User: How can a small helical binder cover a site where leucines and prolines lie among polar side chains, without burying hydrogen-bonding groups unpaired? The target is a Peptidase M15A C-terminal domain-containing protein from Gammaproteobacteria.

Target sequence: MVQTSADLYQQLINWHKIKHTGECENIPSALSAQYLNQLATLVLLPISKQFGKLTITYGFTSPELSRYIQRYSPSGTAPNLDQHACVEVNTKDMLICDRNGAACDFLVKGYENRMHEVAQYICQYLPFDKLYFYGRNRPIHISVSNKPLGHLQLMKNSKNGRRYPGKKAFDNDAIVLANEL

Starting minibinder: SLTREERKLIHAIRIALADIDFILQILKKAGKLSKKTKKKLKKIFKAFKKFFKKNIGDPIIDETLEEIIKVLE

The two are predicted to dock like this:
Amino acid sequence: MVQTSADLYQQLINWHKIKHTGECENIPSALSAQYLNQLATLVLLPISKQFGKLTITYGFTSPELSRYIQRYSPSGTAPNLDQHACVEVNTKDMLICDRNGAACDFLVKGYENRMHEVAQYICQYLPFDKLYFYGRNRPIHISVSNKPLGHLQLMKNSKNGRRYPGKKAFDNDAIVLANEL
Amino acid sequence: SLTREERKLIHAIRIALADIDFILQILKKAGKLSKKTKKKLKKIFKAFKKFFKKNIGDPIIDETLEEIIKVLE
């Protein structure tokens, strides 16, 4: 059975419970919830209908959850990937991420070594903001925005395992770059 | 091929429909959608689906309207 938008939304806000069983609440604000549903409905649902079951490996990260992860798992989100916070604010009412939207990282069942095919589909057909591609066997980072860029960003590993950006492309040029993956 | 302005309009429609889907899910969970109301809204959104498929043909709009209709079932 194909996942529904509601199923995908629930995965976006409950992804952390697999790793941190019941320890931390992860409740989006009303506006963040709207962006999360837009991500689920406009991007993740079409992917699920085309390829099958998605697994969200990294989803919505409230300020509390982000601090928990950084304290107990310091490999948290890279600075240019912090749309996982959506439009949440800190205790001083300042936006944590300066770019509106929502983001997640995901794998597709049966495509765990064929994620380049998923990236190609996204670039061709879906209204995404940013797509960070880490390799054919890695989760895709995908985001939405009210003003989507269609930004495909290839990510590389340094000699010490640190990730850094490689080639990038936008909109129609992203389609061409994706076909090289 | 779609112009930049046409893509912006289509994306605005996609967002509006995704937000309507979300609002309807919230209302349904809160018990605020009677059977009579769901029937009326389902008829309206089925008409919208036909209109957008005929006049715009965007598959994301079509799929989002399917999700709205499912919430109303």

Advisor: It needs to match both shape and polarity. Every structure and outcome here is computed, with no binding measured. On the binder's first helix, Ala18 lies against target Gln38, Thr41 and Leu42, while Phe22 meets target Tyr9, Ala33, Gln34 and Asn37. On its third helix, Ile60 covers target Leu42, Leu126 and Pro127. Each candidate carries binder mutations and is compared with its parent, the best design so far.

User: What happens with D19S and K32L?

Advisor: The candidate ranks far worse. On the first helix, serine loses Asp19's hydrogen bond to target Gln38, perhaps for lack of reach, and binder Ala18 also loses touch with that glutamine. Binder loop position 32 has no lasting contact before or after.

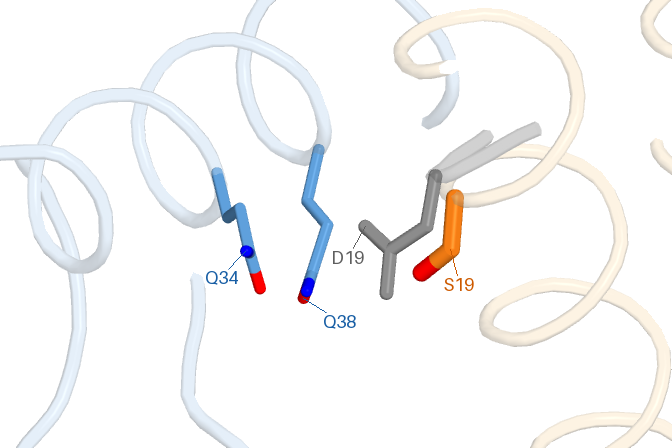
D19S is shown near target Gln34 and Gln38, with the old side chain gray, the new one orange and target residues blue. Dashes in these pictures mark polar contacts in a single prediction; only those that persist from model to model count as bonds in the text.

User: What about A18N with I60T?

Advisor: It ranks far worse, with no reliable placement on the target. Both original side chains touch target Leu42, so polar replacements may be costly to bury there.

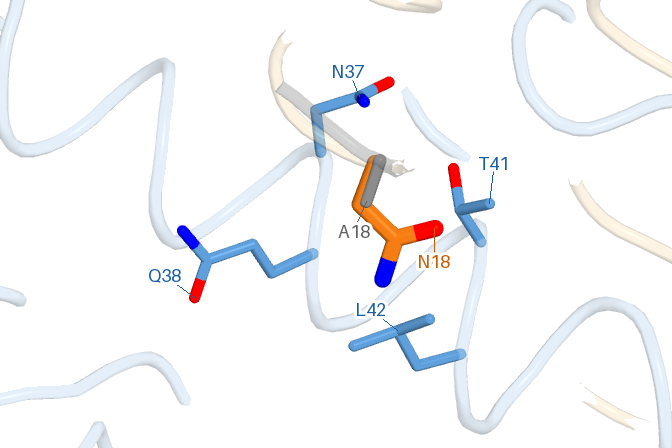
A18N is overlaid on the parent's pose beside target Asn37, Gln38, Thr41 and Leu42.

User: And D19N, I60V and K70S?

Advisor: The modelled interface deteriorates. Binder Asn19 only grazes target Gln34 and Gln38, losing the hydrogen bond, and the shorter Val60 retains only target Pro127. Serine removes binder Lys70's like charge near target Lys49, but any relief seems outweighed.

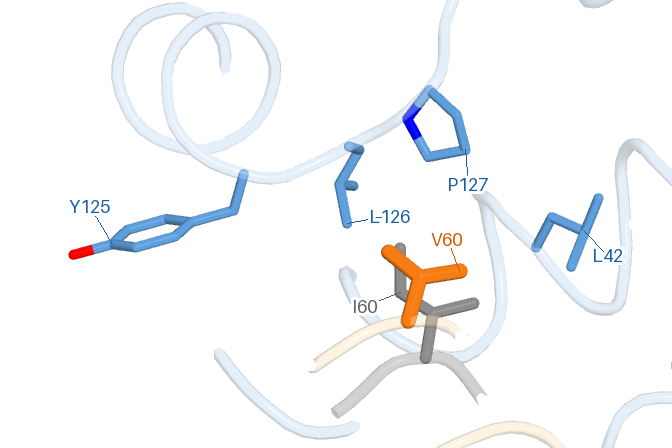
I60V appears with target Leu42, Tyr125, Leu126 and Pro127.

User: How do F22D and I60A fare?

Advisor: They rank far worse, and the binder's position becomes uncertain. A carboxylate replaces an aromatic ring and a methyl replaces a branched hydrocarbon, probably stripping nonpolar contact from both helices.

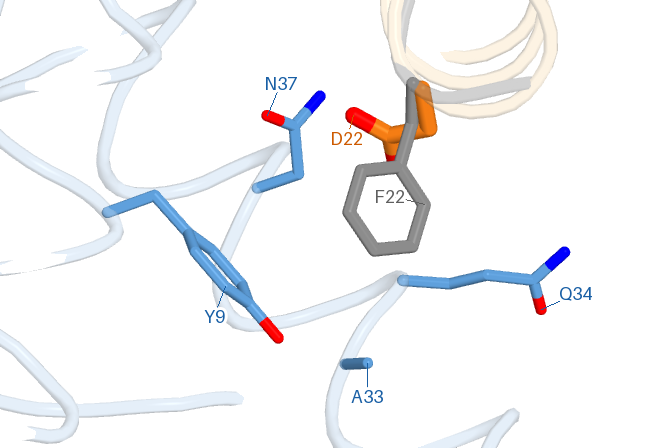
F22D is superimposed on the parent's pose near target Tyr9, Ala33, Gln34 and Asn37.

User: What do D21T and F22T do?

Advisor: This candidate ranks far worse and yields no dependable complex. Binder Asp21 only brushes target Ser5, Asn37 and Thr41 in the parent, so losing the neighbouring ring is the likelier cause, though the two are not separated.

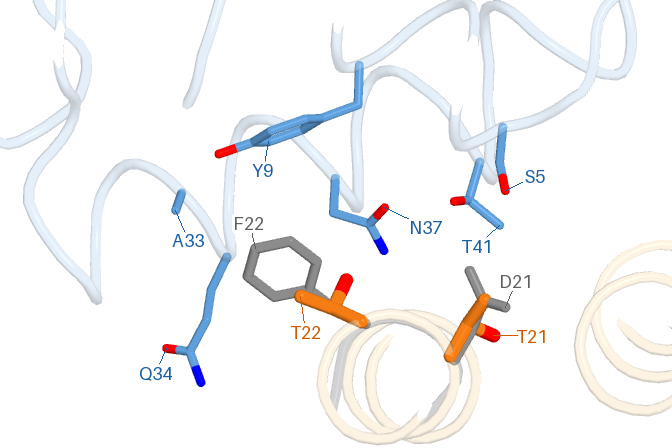
D21T and F22T are laid onto the parent's pose by target Ser5, Tyr9, Asn37 and Thr41.

User: What about E63I and T64V?

Advisor: The candidate ranks far better and becomes the parent. On the third helix, Glu63 only skims target Pro46 and Lys49, whereas isoleucine settles against both and against target Leu45. Binder Val64 keeps threonine's contact with target Thr41, trading a hydroxyl for a methyl. Together they plausibly bury more nonpolar surface at less cost in displaced water. Elsewhere, binder Gln25 gains a hydrogen bond to target Ser5, while binder Arg14 leaves target Pro127.

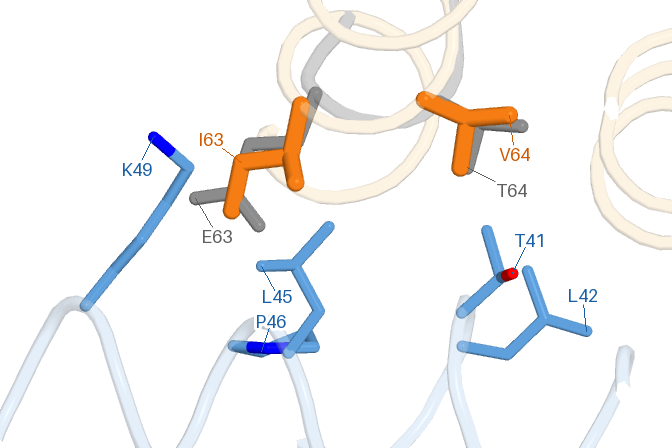
E63I and T64V are shown with target Thr41, Leu42, Leu45, Pro46 and Lys49.

User: How does that parent respond to H11Y and I60V?

Advisor: Its modelled interface deteriorates. On the first helix, Tyr11 keeps histidine's contacts with target Pro127 and Pro148 and adds a hydrogen bond to the target's Ser145 backbone. Binder Val60, however, loses target Leu126 and Pro127, which may cost more than the bond supplies.

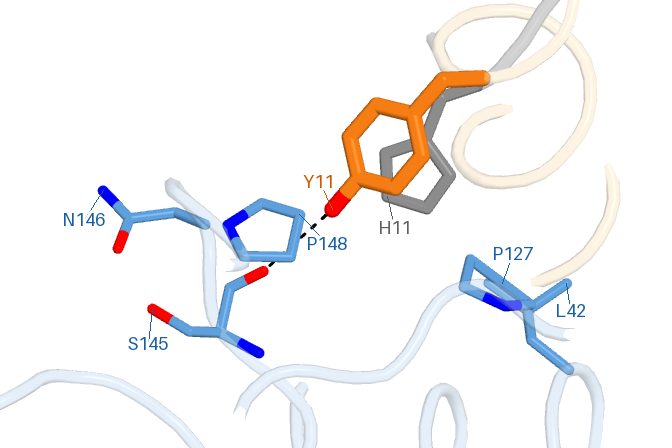
H11Y is drawn near target Pro127, Ser145 and Pro148.

User: And Q25F, E66N and E67M?

Advisor: Together they rank far worse. Binder Gln25 and Glu67 give up their hydrogen bonds to target Ser5, and binder Glu66 its salt bridge to target Lys49. Methionine touches target Ser5 and Thr41, but the other replacements find no stable partner. The lost polar pairing is a likely explanation.

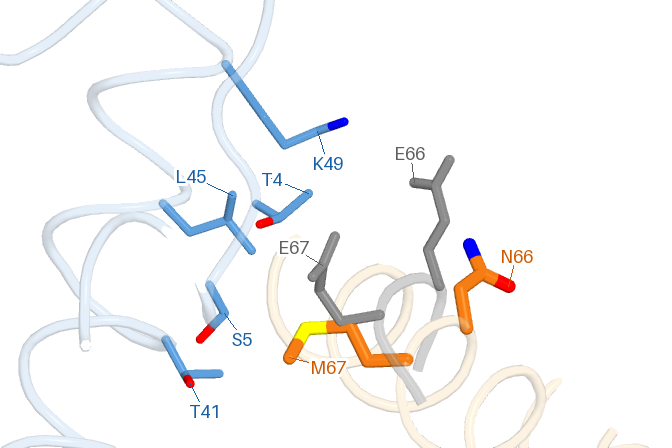
E67M and E66N appear beside target Thr4, Ser5, Thr41, Leu45 and Lys49.

User: What comes of I15V, K32L and E67N?

Advisor: The modelled interface improves, making this the new parent. Binder Asn67 keeps glutamate's hydrogen bonds to the side chain and backbone of target Ser5, plus its contact with target Leu45, without the charge. Binder position 15 stays marginal and position 32 stays unengaged. Elsewhere, binder Asp21 gains hydrogen bonds to target Asn37 and Thr41, binder Gln25 gains one to that same asparagine, and binder Lys70 no longer sits near target Lys49. These indirect changes may explain the gain, but no single mutation can be credited.

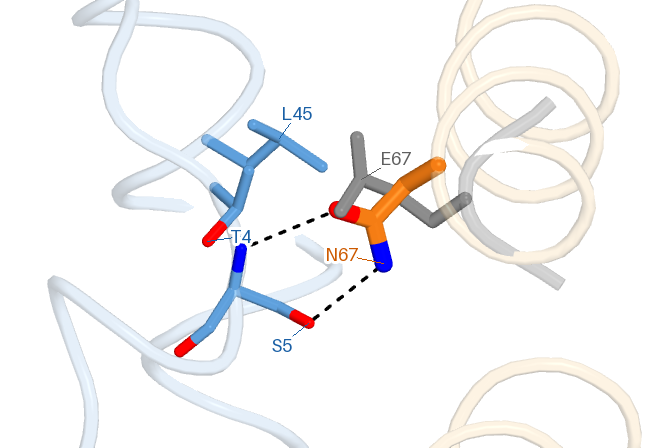
E67N is shown with target Thr4, Ser5 and Leu45.

User: What about H11Y, D19S and N67E?

Advisor: That combination ranks worse. Tyrosine reaches the target's Ser145 backbone and glutamate keeps the bonds to target Ser5, but binder Ser19 loses aspartate's hydrogen bonds to target Gln34 and Gln38. Binder Asp21 also loses its bonds to target Asn37 and Thr41, so a thinner polar network may be responsible.

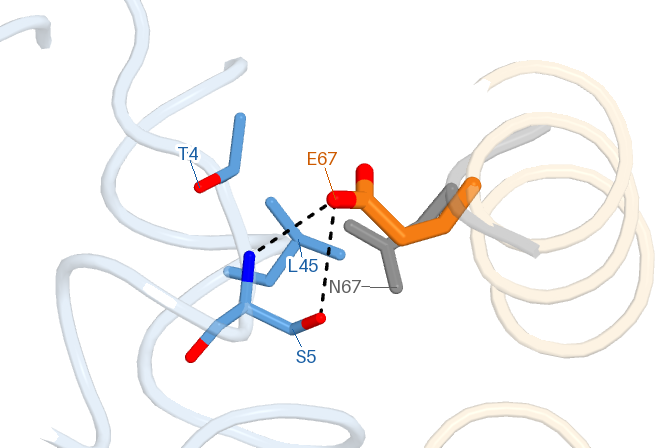
N67E is drawn beside target Thr4, Ser5 and Leu45.

User: And just H11Y with N67E?

Advisor: This also ranks worse, even with binder Asp19 retained. Both new side chains add contacts, yet binder Asp21 and Gln25 lose their recently gained hydrogen bonds, and binder Lys70 again approaches target Lys49. This suggests that binder Asn67 supports the network indirectly, although the tyrosine could share the blame.

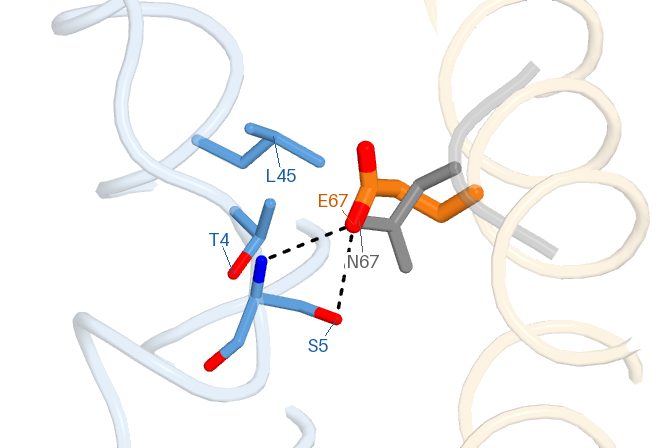
Target Thr4, Ser5 and Leu45 are shown around N67E.

User: How do A18H, I60F and V64L do?

Advisor: They rank far worse, leaving no trustworthy arrangement of the chains. All three enlarge side chains facing target Thr41 or Leu42, so crowding is a reasonable inference.

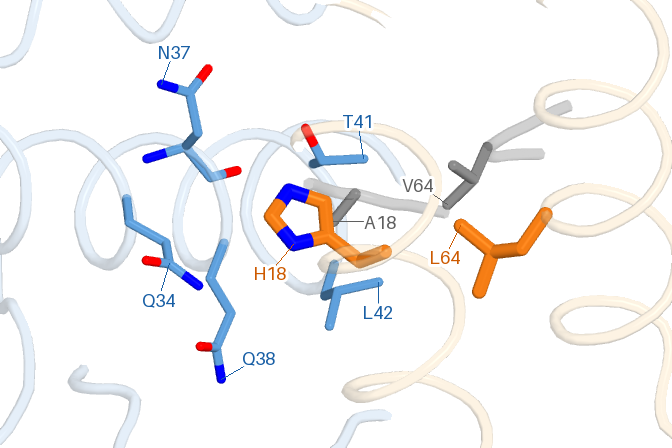
A18H and V64L appear with target Asn37, Gln38, Thr41 and Leu42.

User: What about H11Y and I60V on the current parent?

Advisor: Again the modelled interface deteriorates. Tyrosine adds its bond to the target's Ser145 backbone, while valine keeps target Leu42 but loses Leu126 and Pro127. Valine seems too short to span this patch.

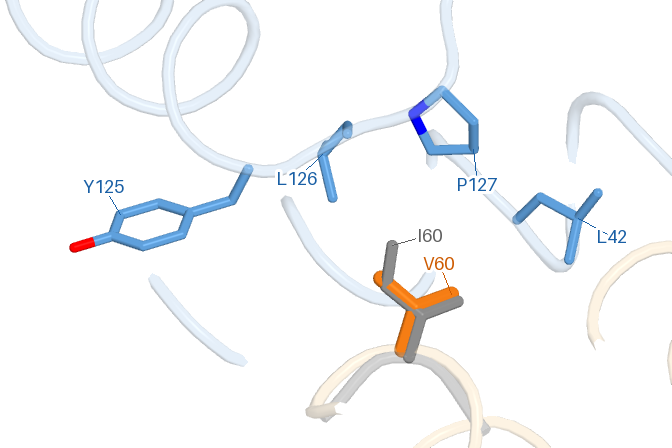
I60V is shown beside target Leu42, Tyr125, Leu126 and Pro127.

User: What follows from F22Y, E66Q and N67Y?

Advisor: The modelled interface deteriorates sharply. Binder Tyr22 loses phenylalanine's contacts with target Tyr9 and Gln34, perhaps because its hydroxyl displaces the ring. Binder Gln66 replaces the salt bridge to target Lys49 with a hydrogen bond. Binder Tyr67 bonds to the target's Ala6 backbone instead of Ser5, and binder Gln25 loses its hydrogen bonds too.

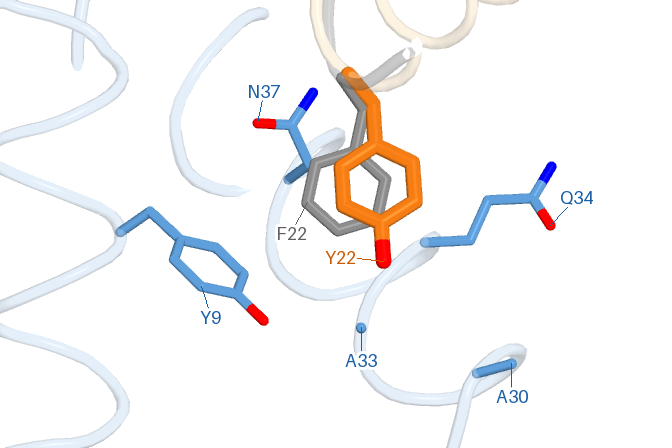
F22Y is drawn with target Tyr9, Ala33, Gln34 and Asn37.

User: And A18L with Q25T?

Advisor: The pair ranks far worse, and the binder cannot be placed with confidence. Binder Ala18 sits close enough for its backbone to hydrogen-bond to target Asn37, so leucine may not fit. Threonine may also be too short to reach glutamine's partners, target Ser5 and Asn37.

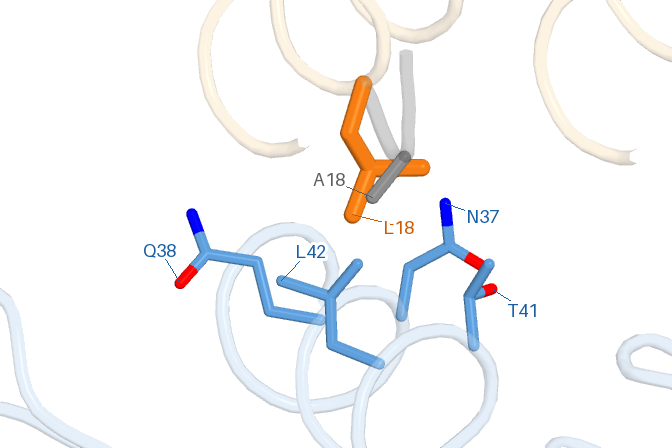
A18L appears among target Asn37, Gln38, Thr41 and Leu42.

User: What about A18Y with Q25T?

Advisor: It too ranks far worse, with no credible docking. An aromatic ring would probably crowd the space alanine occupies, although the shared Q25T prevents blaming size alone.

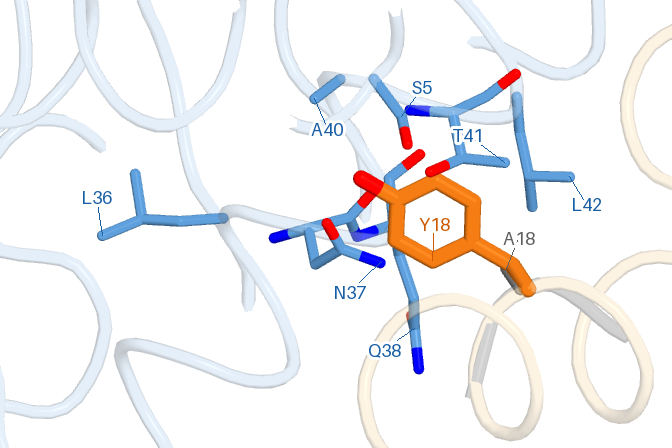
A18Y is overlaid on the parent's pose near target Asn37, Gln38, Thr41 and Leu42.

User: How do V15N, I60W and N67H fare?

Advisor: The candidate ranks far worse, and its contacts are too uncertain to explain why. Tryptophan may overfill the patch around target Leu126, histidine may disturb bonding to target Ser5, and asparagine brings polarity near target Leu42.

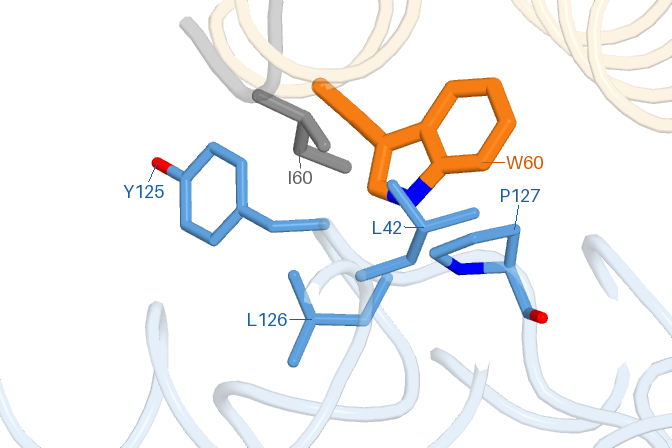
I60W is shown with target Leu42, Tyr125, Leu126 and Pro127.

User: Which design ranks best overall?

Advisor: The one carrying I15V, K32L, E63I, T64V and E67N. It ranks far better than the start, and its interface is predicted with confidence.

Final sequence: SLTREERKLIHAIRVALADIDFILQILKKAGLLSKKTKKKLKKIFKAFKKFFKKNIGDPIIDIVLENIIKVLE

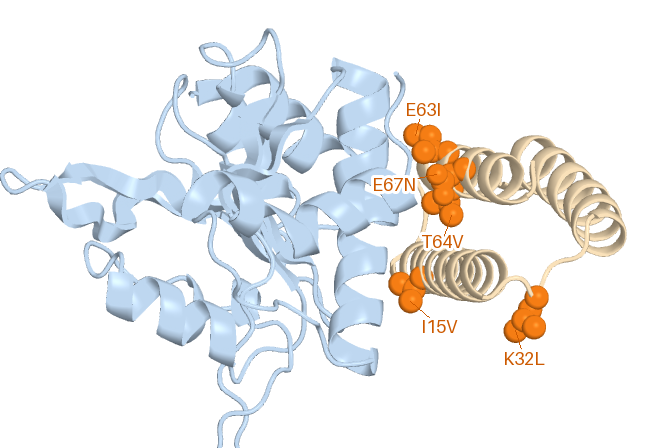
The whole final complex shows the target in pale blue and the binder in pale orange, with side chains changed from the start as orange spheres.

User: What does this target want from a binder?

Advisor: The predictions favor closely fitted nonpolar side chains flanked by paired polar groups, though each preference is inferred from mutations made in combination. On the binder's first helix, that means a small Ala18 against target Thr41 and Leu42, and an aromatic Phe22 beside target Tyr9. On its third, it means branched hydrocarbons: Ile60 spanning target Leu42, Leu126 and Pro127, Ile63 on target Leu45 and Pro46, and Val64 on target Thr41.

Around these, the predictions favor binder Asp19 bonding to target Gln34 and Gln38, binder Asp21 and Gln25 to target Ser5 and Asn37, a neutral binder Asn67 to target Ser5, and an acidic binder Glu66 opposite target Lys49. They disfavor extra bulk or polarity at binder position 18, shrinking or enlarging Ile60, making Phe22 more polar, and trading established hydrogen bonds for new contacts at the edge.